A tryptophan flanked by two phenylalanines marks the binding site on the target, a winged helix-turn-helix transcriptional regulator from a Solirubrobacterales bacterium. The binder was a helical minibinder of 92 residues. All structures were computed, and the effect of each edit was judged from the predicted interface rather than measured.

Target sequence: MLYRSVKYKHNSLDAVLAALADPTRRAIAERLTQGPASVSELAEPFQVTLPAIVKQLAVLEHAGLVEHQKDGRVRYFTLIPEPLESVADWLERYGNFWRERFDGLHHYLRSEHETSP

Starting binder sequence: SGEEEERVVENIFELLDEGGALAAIVLFAKLQRAAREAEDLDLMYRKFKRLYDAARRMARESAGDPERQKYLRMFANILAGAMRVVERRKAQ

Here is the predicted structure of the unmutated complex.
Amino acid sequence: MLYRSVKYKHNSLDAVLAALADPTRRAIAERLTQGPASVSELAEPFQVTLPAIVKQLAVLEHAGLVEHQKDGRVRYFTLIPEPLESVADWLERYGNFWRERFDGLHHYLRSEHETSP
Amino acid sequence: SGEEEERVVENIFELLDEGGALAAIVLFAKLQRAAREAEDLDLMYRKFKRLYDAARRMARESAGDPERQKYLRMFANILAGAMRVVERRKAQ
Repeated sequence: MLYRSVKYKHNSLDAVLAALADPTRRAIAERLTQGPASVSELAEPFQVTLPAIVKQLAVLEHAGLVEHQKDGRVRYFTLIPEPLESVADWLERYGNFWRERFDGLHHYLRSEHETSP
Repeated sequence: SGEEEERVVENIFELLDEGGALAAIVLFAKLQRAAREAEDLDLMYRKFKRLYDAARRMARESAGDPERQKYLRMFANILAGAMRVVERRKAQ
């Protein structure tokens, strides 16, 4: 009981929401939903300096939403899905729009039907 | 005929179109969870693949609507990521 009630994971709902409050950070996360990206790939669409993107990635990484791996001299960032699940759950609790759209996908993925060739 | 897949893809397009970056982030989290927790890996892969193929086809058919193409391709890319999670699990 004490263990669960006192210790927050680094990626609590409040921390995730705070990290995603900025439009640029949301756009970075949106891009990373589509696969890993380097700093230069992330900077290209925003017309901002590489240091500015690095600063935003540091905020996301501190919140536990991204991690990086080196491939040679280049750092590639990936989005971490588990902390984002709390945001997903929160939105579905309070939003008919979100629930309706995800209900269809959820039912499709959970159905016993097999794809016919 | 794939009508079920097309309805799902259309609903997700509307979600992405109206919900923006947050919708993409939530969709990513949900598909990654589904891939991570799937019990029948072959079935889940085929379902992802059918949605992926439908999204890509619908994007090609939307040449005159670049914003629609963008979101349909985004969904396809998010699905591809979930498919890679399933592939990694099958290799274990």

In the starting model, binder helix 1 lay against the target's Phe97, Trp98, Arg101, Phe102, Leu105 and Tyr108. Helix 2 ran across the same aromatic patch to target Leu84 and the acidic residues around it, helix 3 met target Tyr108 and Leu109, and helix 4 met target Thr33 and Gln34. Every edit was made in the binder, and each variant was compared with the parent sequence, meaning the best design up to that point.

Phe48Leu, in helix 3, had a neutral predicted effect, and the parent sequence was retained. The phenylalanine had rested against target Leu109, which the shorter leucine only grazed, and binder Lys47 lost its hydrogen bond to the Leu109 backbone. Neither contact appeared to be essential.

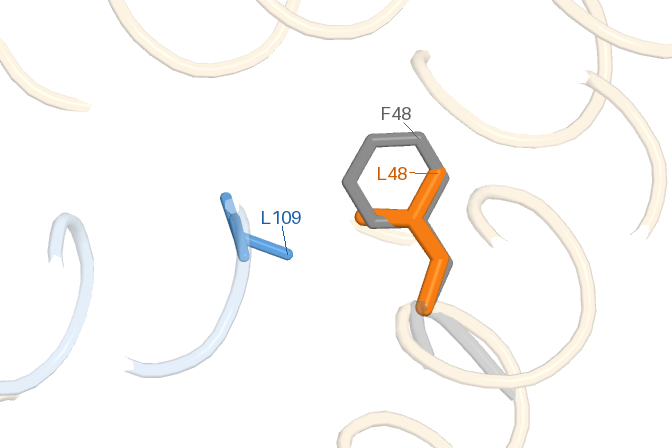
Phe48Leu beside target Leu109, with the old side chain in gray, the new one in orange and target residues in blue, as in all the close-ups. The close-ups each come from a single predicted structure, whose polar contacts are dashed; the text counts only contacts that most of the models share.

Glu18Tyr in helix 1 and Ala34Tyr in helix 2 together had a large positive predicted effect, and both entered the parent sequence. Tyr18 lay against target Phe97 as the glutamate had, offering an aromatic neighbor in place of a charge. Ala34 had scarcely reached target Leu109, whereas Tyr34 packed against the target's His106, Leu109 and Arg110 and hydrogen-bonded to His106 and Arg110. Filling that space was a plausible source of the gain, although neither edit was tested alone.

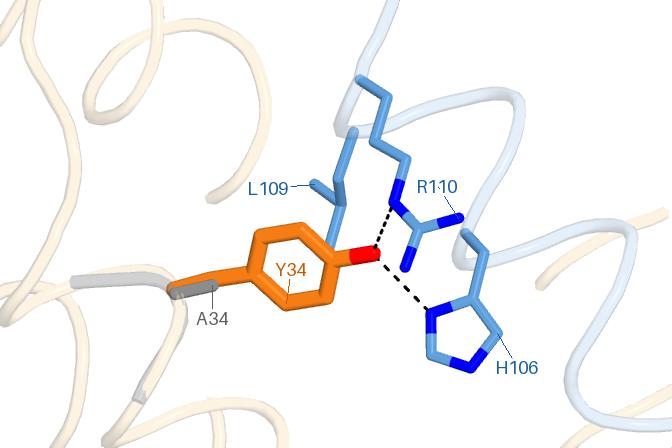
Ala34Tyr with target His106, Leu109 and Arg110.

For Leu15Gln combined with Leu43Ala, the predicted effect was strongly negative. Leu15, in helix 1, had nestled among the target's Phe97, Trp98, Arg101 and Phe102. Glutamine kept only Arg101, to which it hydrogen-bonded, and binder Glu14 lost its salt bridge to that arginine. In helix 3, Ala43 gave up the leucine's contacts with target Glu112 and His113. A polar amide probably suited the aromatic patch poorly, but the two losses could not be separated.

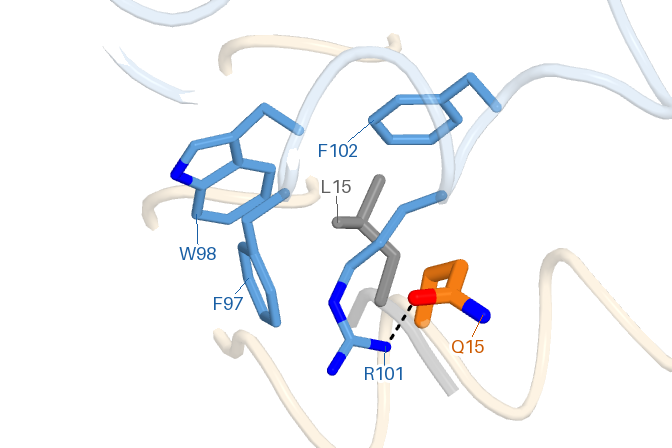
Leu15Gln with target Phe97, Trp98, Arg101 and Phe102.

Ile25Leu, in helix 2, produced a large negative predicted effect. The isoleucine had fitted against the target's Leu20, Ala29 and Leu84. Leucine kept all three and added target Thr33 and Leu79, while binder Arg50 gained a salt bridge to target Glu114. The contacts therefore did not explain the result, though this hydrophobic pocket may have preferred the shape of a beta-branched side chain.

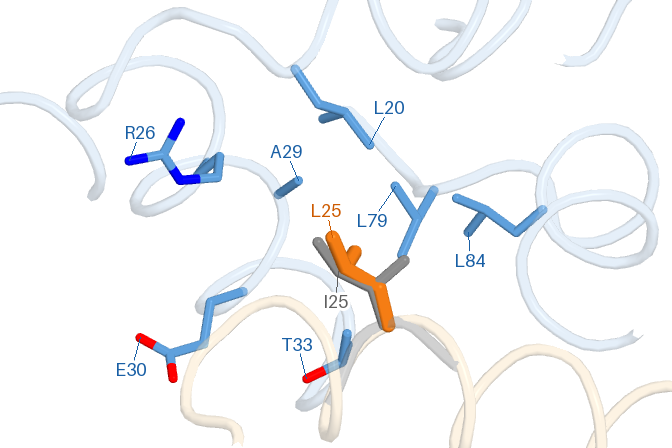
Ile25Leu among target Leu20, Arg26, Ala29, Glu30, Thr33, Leu79 and Leu84.

The pair Glu14Arg and Arg33Asp was also strongly negative in the prediction, and the binder could no longer be placed reliably. In the parent sequence, Glu14 of helix 1 formed a salt bridge with target Arg101, and Arg33 of helix 2 lay against target Glu85. Each reversal would set like charges side by side, so either or both could have been responsible.

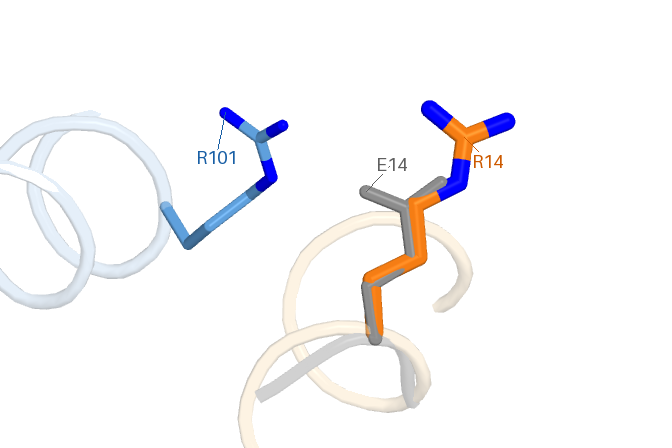
Glu14Arg beside target Arg101.

A large negative predicted effect followed Leu27Phe with Lys30Arg, both in helix 2, and the docking became uncertain. Leu27 had only brushed target Phe102 and Leu105. Lys30 had packed against the target's Ala88, Phe102 and His106 and formed a salt bridge with Glu92. Since the edits preserved hydrophobicity and charge, added bulk at one or both positions was the likelier cause.

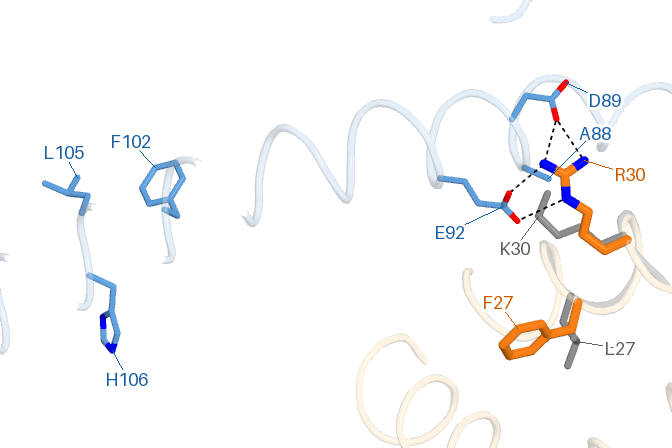
Lys30Arg and Leu27Phe with target Ala88, Asp89, Glu92, Phe102, Leu105 and His106.

Leu15Tyr together with Ile25Gln gave a strongly negative prediction, with no dependable binding mode. Tyrosine may have been too large for the space Leu15 occupied by target Trp98 and Phe102, and glutamine would bring a polar group into the pocket where Ile25 met target Leu20 and Leu84. The individual contributions remained unresolved.

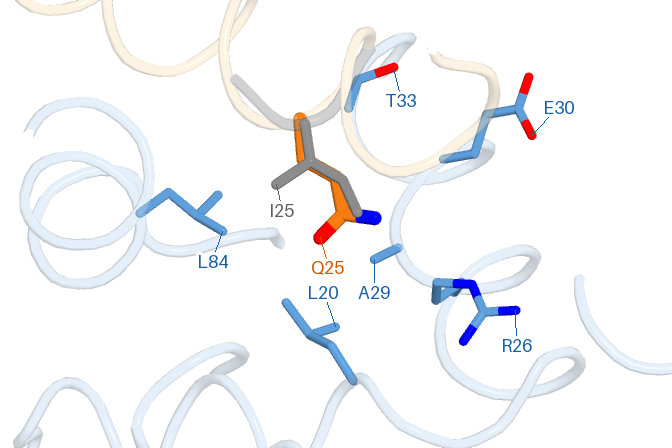
Ile25Gln among target Leu20, Arg26, Ala29, Glu30, Thr33 and Leu84.

The predicted effect of Glu4Tyr, near the start of helix 1, was neutral, so it was not carried forward. Like the glutamate, the tyrosine touched target Tyr108, and it also reached target Ser116. Extra contact with the target's tail, at the rim of the site, seemed to count for little.

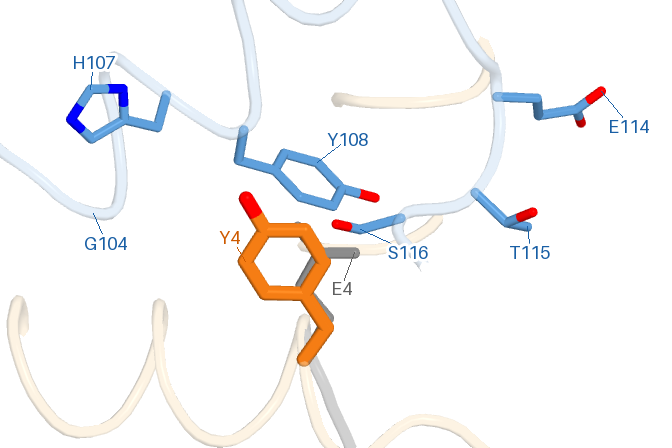
Glu4Tyr near target Gly104, His107, Tyr108, Glu114, Thr115 and Ser116.

Ala23Glu, in helix 2, had a strongly negative predicted effect and left the binder's position poorly defined. The alanine's methyl group had sat directly against target Trp98. A longer, charged side chain probably lacked both room and access to water there.

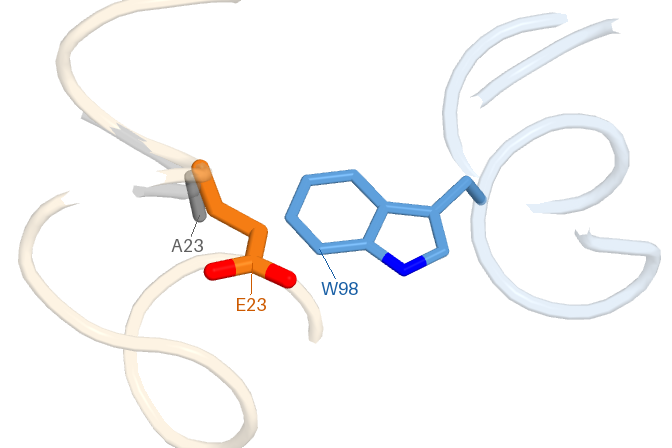
Ala23Glu beside target Trp98, with the variant superimposed on the pose of the parent sequence.

Asn11Arg combined with Phe48Leu was neutral in the prediction, and neither edit was kept. Arg11, in helix 1, retained the asparagine's contact with target Arg101 but brought a like charge close to it. Leu48 took over the phenylalanine's packing against target Leu109. Any repulsion was apparently tolerated, perhaps because a long, flexible side chain can turn its charge toward solvent.

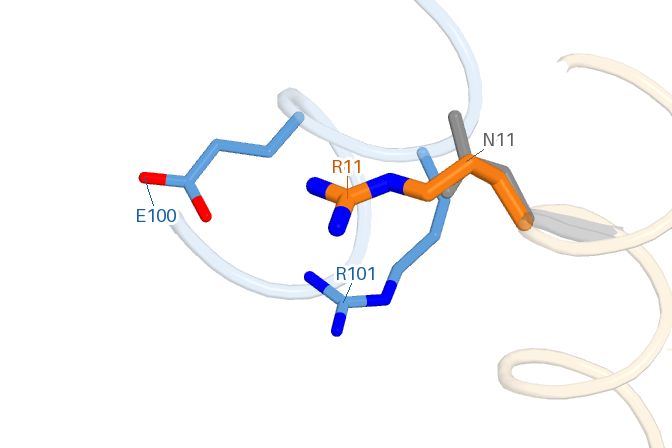
Asn11Arg near target Glu100 and Arg101.

Leu43Arg had a positive predicted effect and was adopted into the parent sequence. Leucine at this helix 3 position had touched target Glu112 and His113, while arginine touched only Glu112. A positive charge was a reasonable match for the target's acidic tail, but no salt bridge appeared in this model, and the contacts offered no clear explanation.

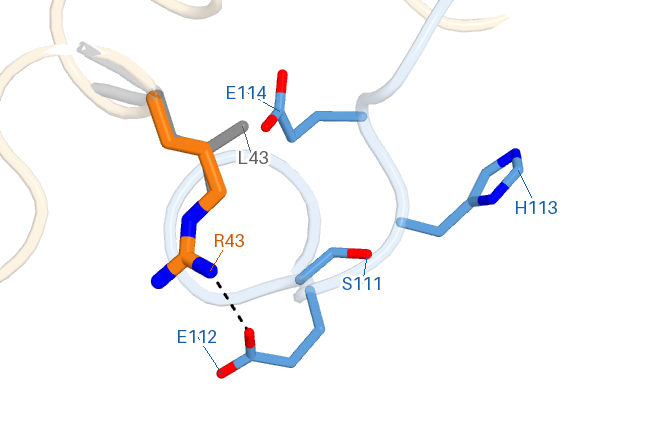
Leu43Arg with target Ser111, Glu112, His113 and Glu114.

With Ala23Gly the predicted effect was again positive, and the edit was carried forward. Removing the methyl group left only a glancing contact with target Trp98, and binder Leu15 lost contact with target Phe97. Glycine usually destabilizes a helix, yet here it may have given the tryptophan more room, a reading consistent with the result for glutamate.

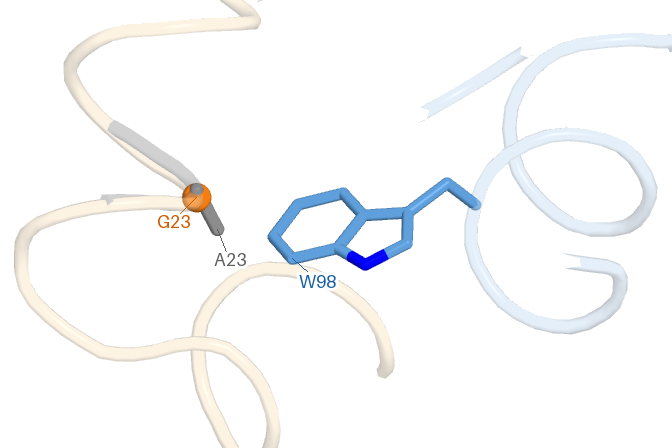
Ala23Gly beside target Trp98.

Arg36Met, in helix 2, was negative in the prediction and was discarded. The arginine had formed salt bridges with target Glu82 and Glu85, whereas methionine made no lasting contact with the target. Binder Arg33 picked up a salt bridge to Glu85, but this apparently did not replace a cation spanning both glutamates.

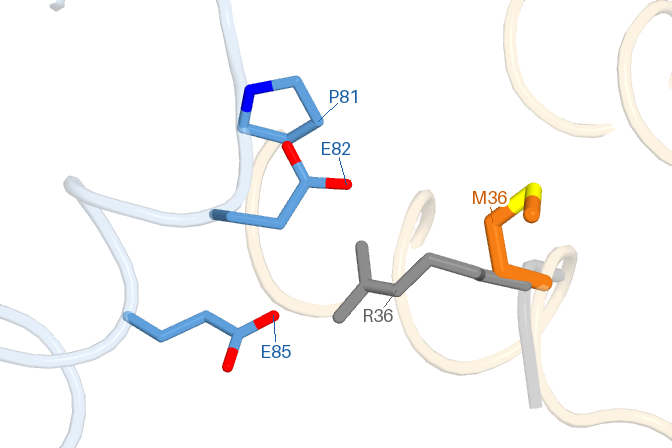
Arg36Met with target Pro81, Glu82 and Glu85.

Ala21Lys, early in helix 2, gave a neutral predicted effect and left the parent sequence unchanged. Lysine kept the alanine's contacts with target Arg26 and Glu30 and added target Ala27, without forming a salt bridge. The position evidently had room, and the opposite charges of its neighbors may have offset each other.

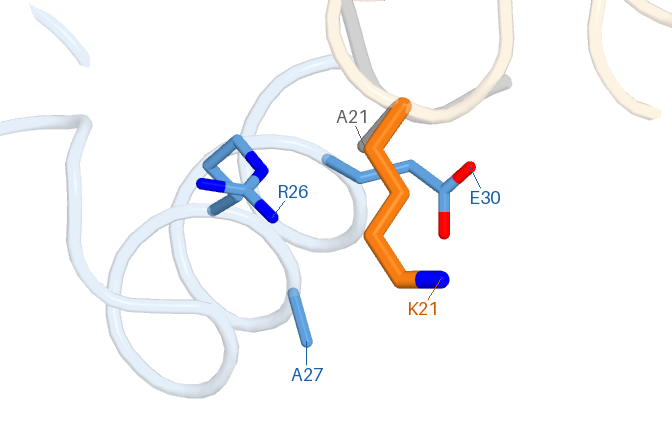
Ala21Lys with target Arg26, Ala27 and Glu30.

The predicted effect of Ala29Leu was large and negative, and no well-defined complex emerged. Binder Ala29 had lain against target Leu84 and Glu85, where helix 2 approached a target helix closely. Leucine probably wedged the helices apart, despite having a hydrophobic partner nearby.

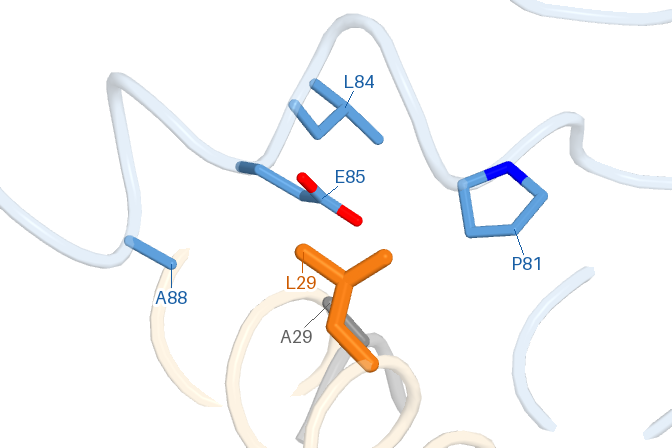
Ala29Leu with target Pro81, Leu84, Glu85 and Ala88.

Arg43Ile was neutral in the prediction, so the arginine stayed. It had been touching target Glu112 and Glu114, while isoleucine made only faint contact with Glu112. Because an uncharged residue did about as well, charge attraction could not by itself account for arginine's earlier advantage over leucine.

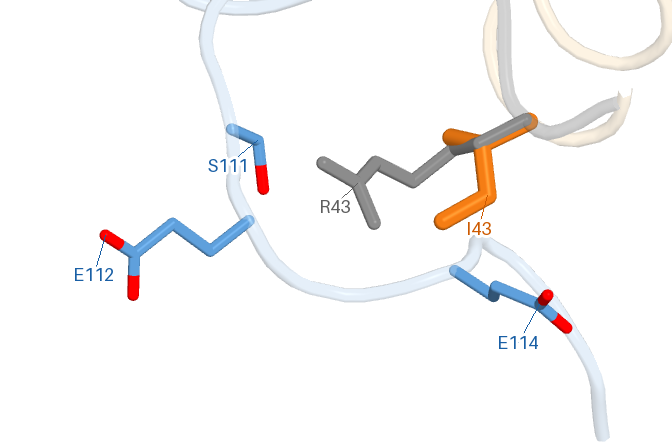
Arg43Ile near target Ser111, Glu112 and Glu114.

Asn11Gln and Met74Ile jointly had a positive predicted effect, and both joined the parent sequence. Gln11 lay against target Arg101 as the asparagine had. In helix 4, Ile74 kept the methionine's contact with target Gln34 but not with Glu30. Elsewhere, binder Tyr18 gained target Trp98 and binder Val26 gained target Val87 and Leu91, while binder Ile12 lost target Phe102. The binder may have settled more snugly onto the hydrophobic surface, though neither edit could be credited alone.

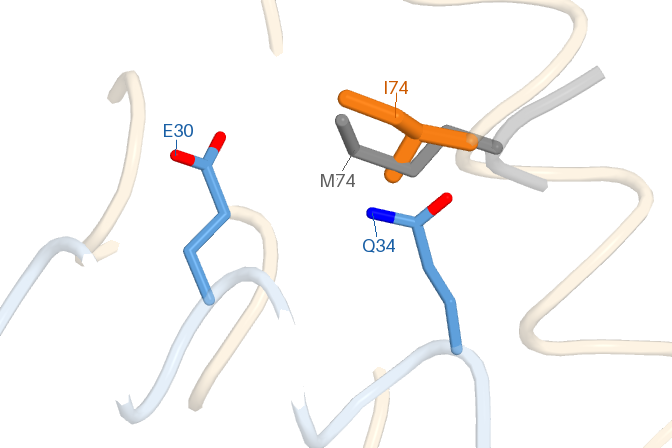
Met74Ile with target Glu30 and Gln34.

Ile12Gln paired with Ile78Phe had a strongly negative predicted effect and was not kept. Gln12, in helix 1, still touched target Leu105 and added a hydrogen bond to the backbone of target Arg101. Phe78, in helix 4, still touched target Thr33. However, binder Ile25, Phe28 and Ala29 lost contact with target Leu20, Leu84 and Glu85, respectively, suggesting that the new polarity, the new bulk or both had shifted helix 2.

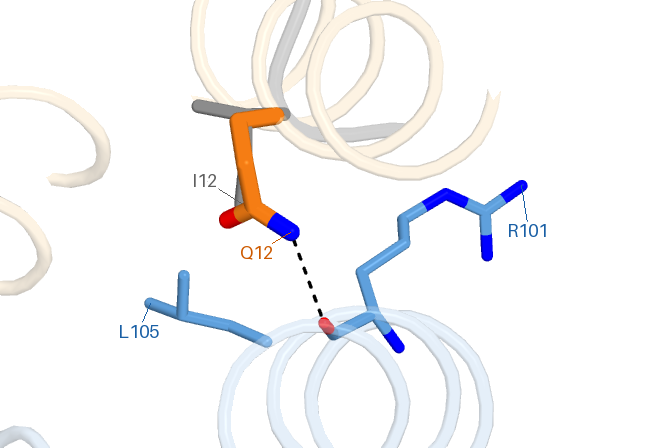
Ile12Gln with target Arg101 and Leu105.

The best design overall carried Asn11Gln, Glu18Tyr, Ala23Gly, Ala34Tyr, Leu43Arg and Met74Ile. Their combined predicted effect relative to the starting design was large and positive, and the interface was modelled with confidence.

Final binder sequence: SGEEEERVVEQIFELLDYGGALGAIVLFAKLQRYAREAEDLDRMYRKFKRLYDAARRMARESAGDPERQKYLRIFANILAGAMRVVERRKAQ

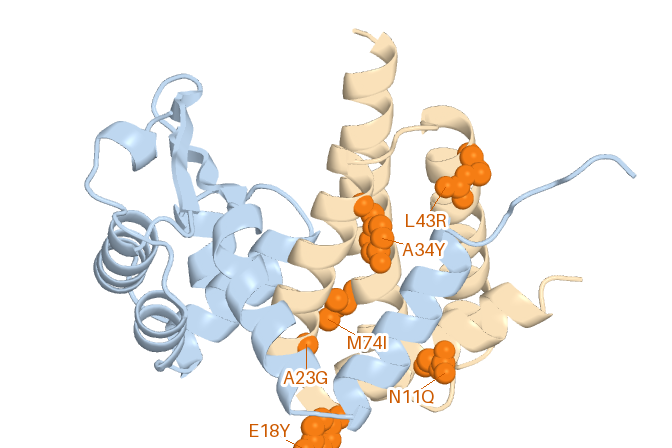
The whole final complex, with the target in pale blue, the binder in pale orange and side chains that differ from the start as orange spheres.

Taken together, the predictions favored a closely fitted hydrophobic center. Binder Leu15, Tyr18 and Val26 covered target Trp98 and its aromatic neighbors, Ile25 and Phe28 packed around target Leu84, and Ile12 met target Leu105. Binder Tyr34 filled the space by target His106 and Leu109. Position 25 did better with isoleucine than with leucine, and two positions needed small side chains: glycine at 23 and alanine at 29.

Around this center, the predictions favored complementary charges, most clearly binder Arg36 against target Glu82 and Glu85. Binder Glu14, Lys30 and Arg33 paired with target Arg101, Glu92 and Glu85, respectively, although their edits were tested only in combinations. Binder positions 4, 11, 21 and 48 tolerated the substitutions tried, and position 43 accepted arginine or isoleucine. The changes to avoid were larger side chains at 23 and 29 and loss of the cation at 36. Evidence from paired edits also argued against polar residues at 12, 15 and 25, charge reversals at 14 and 33, and added bulk at 27, 30 and 78.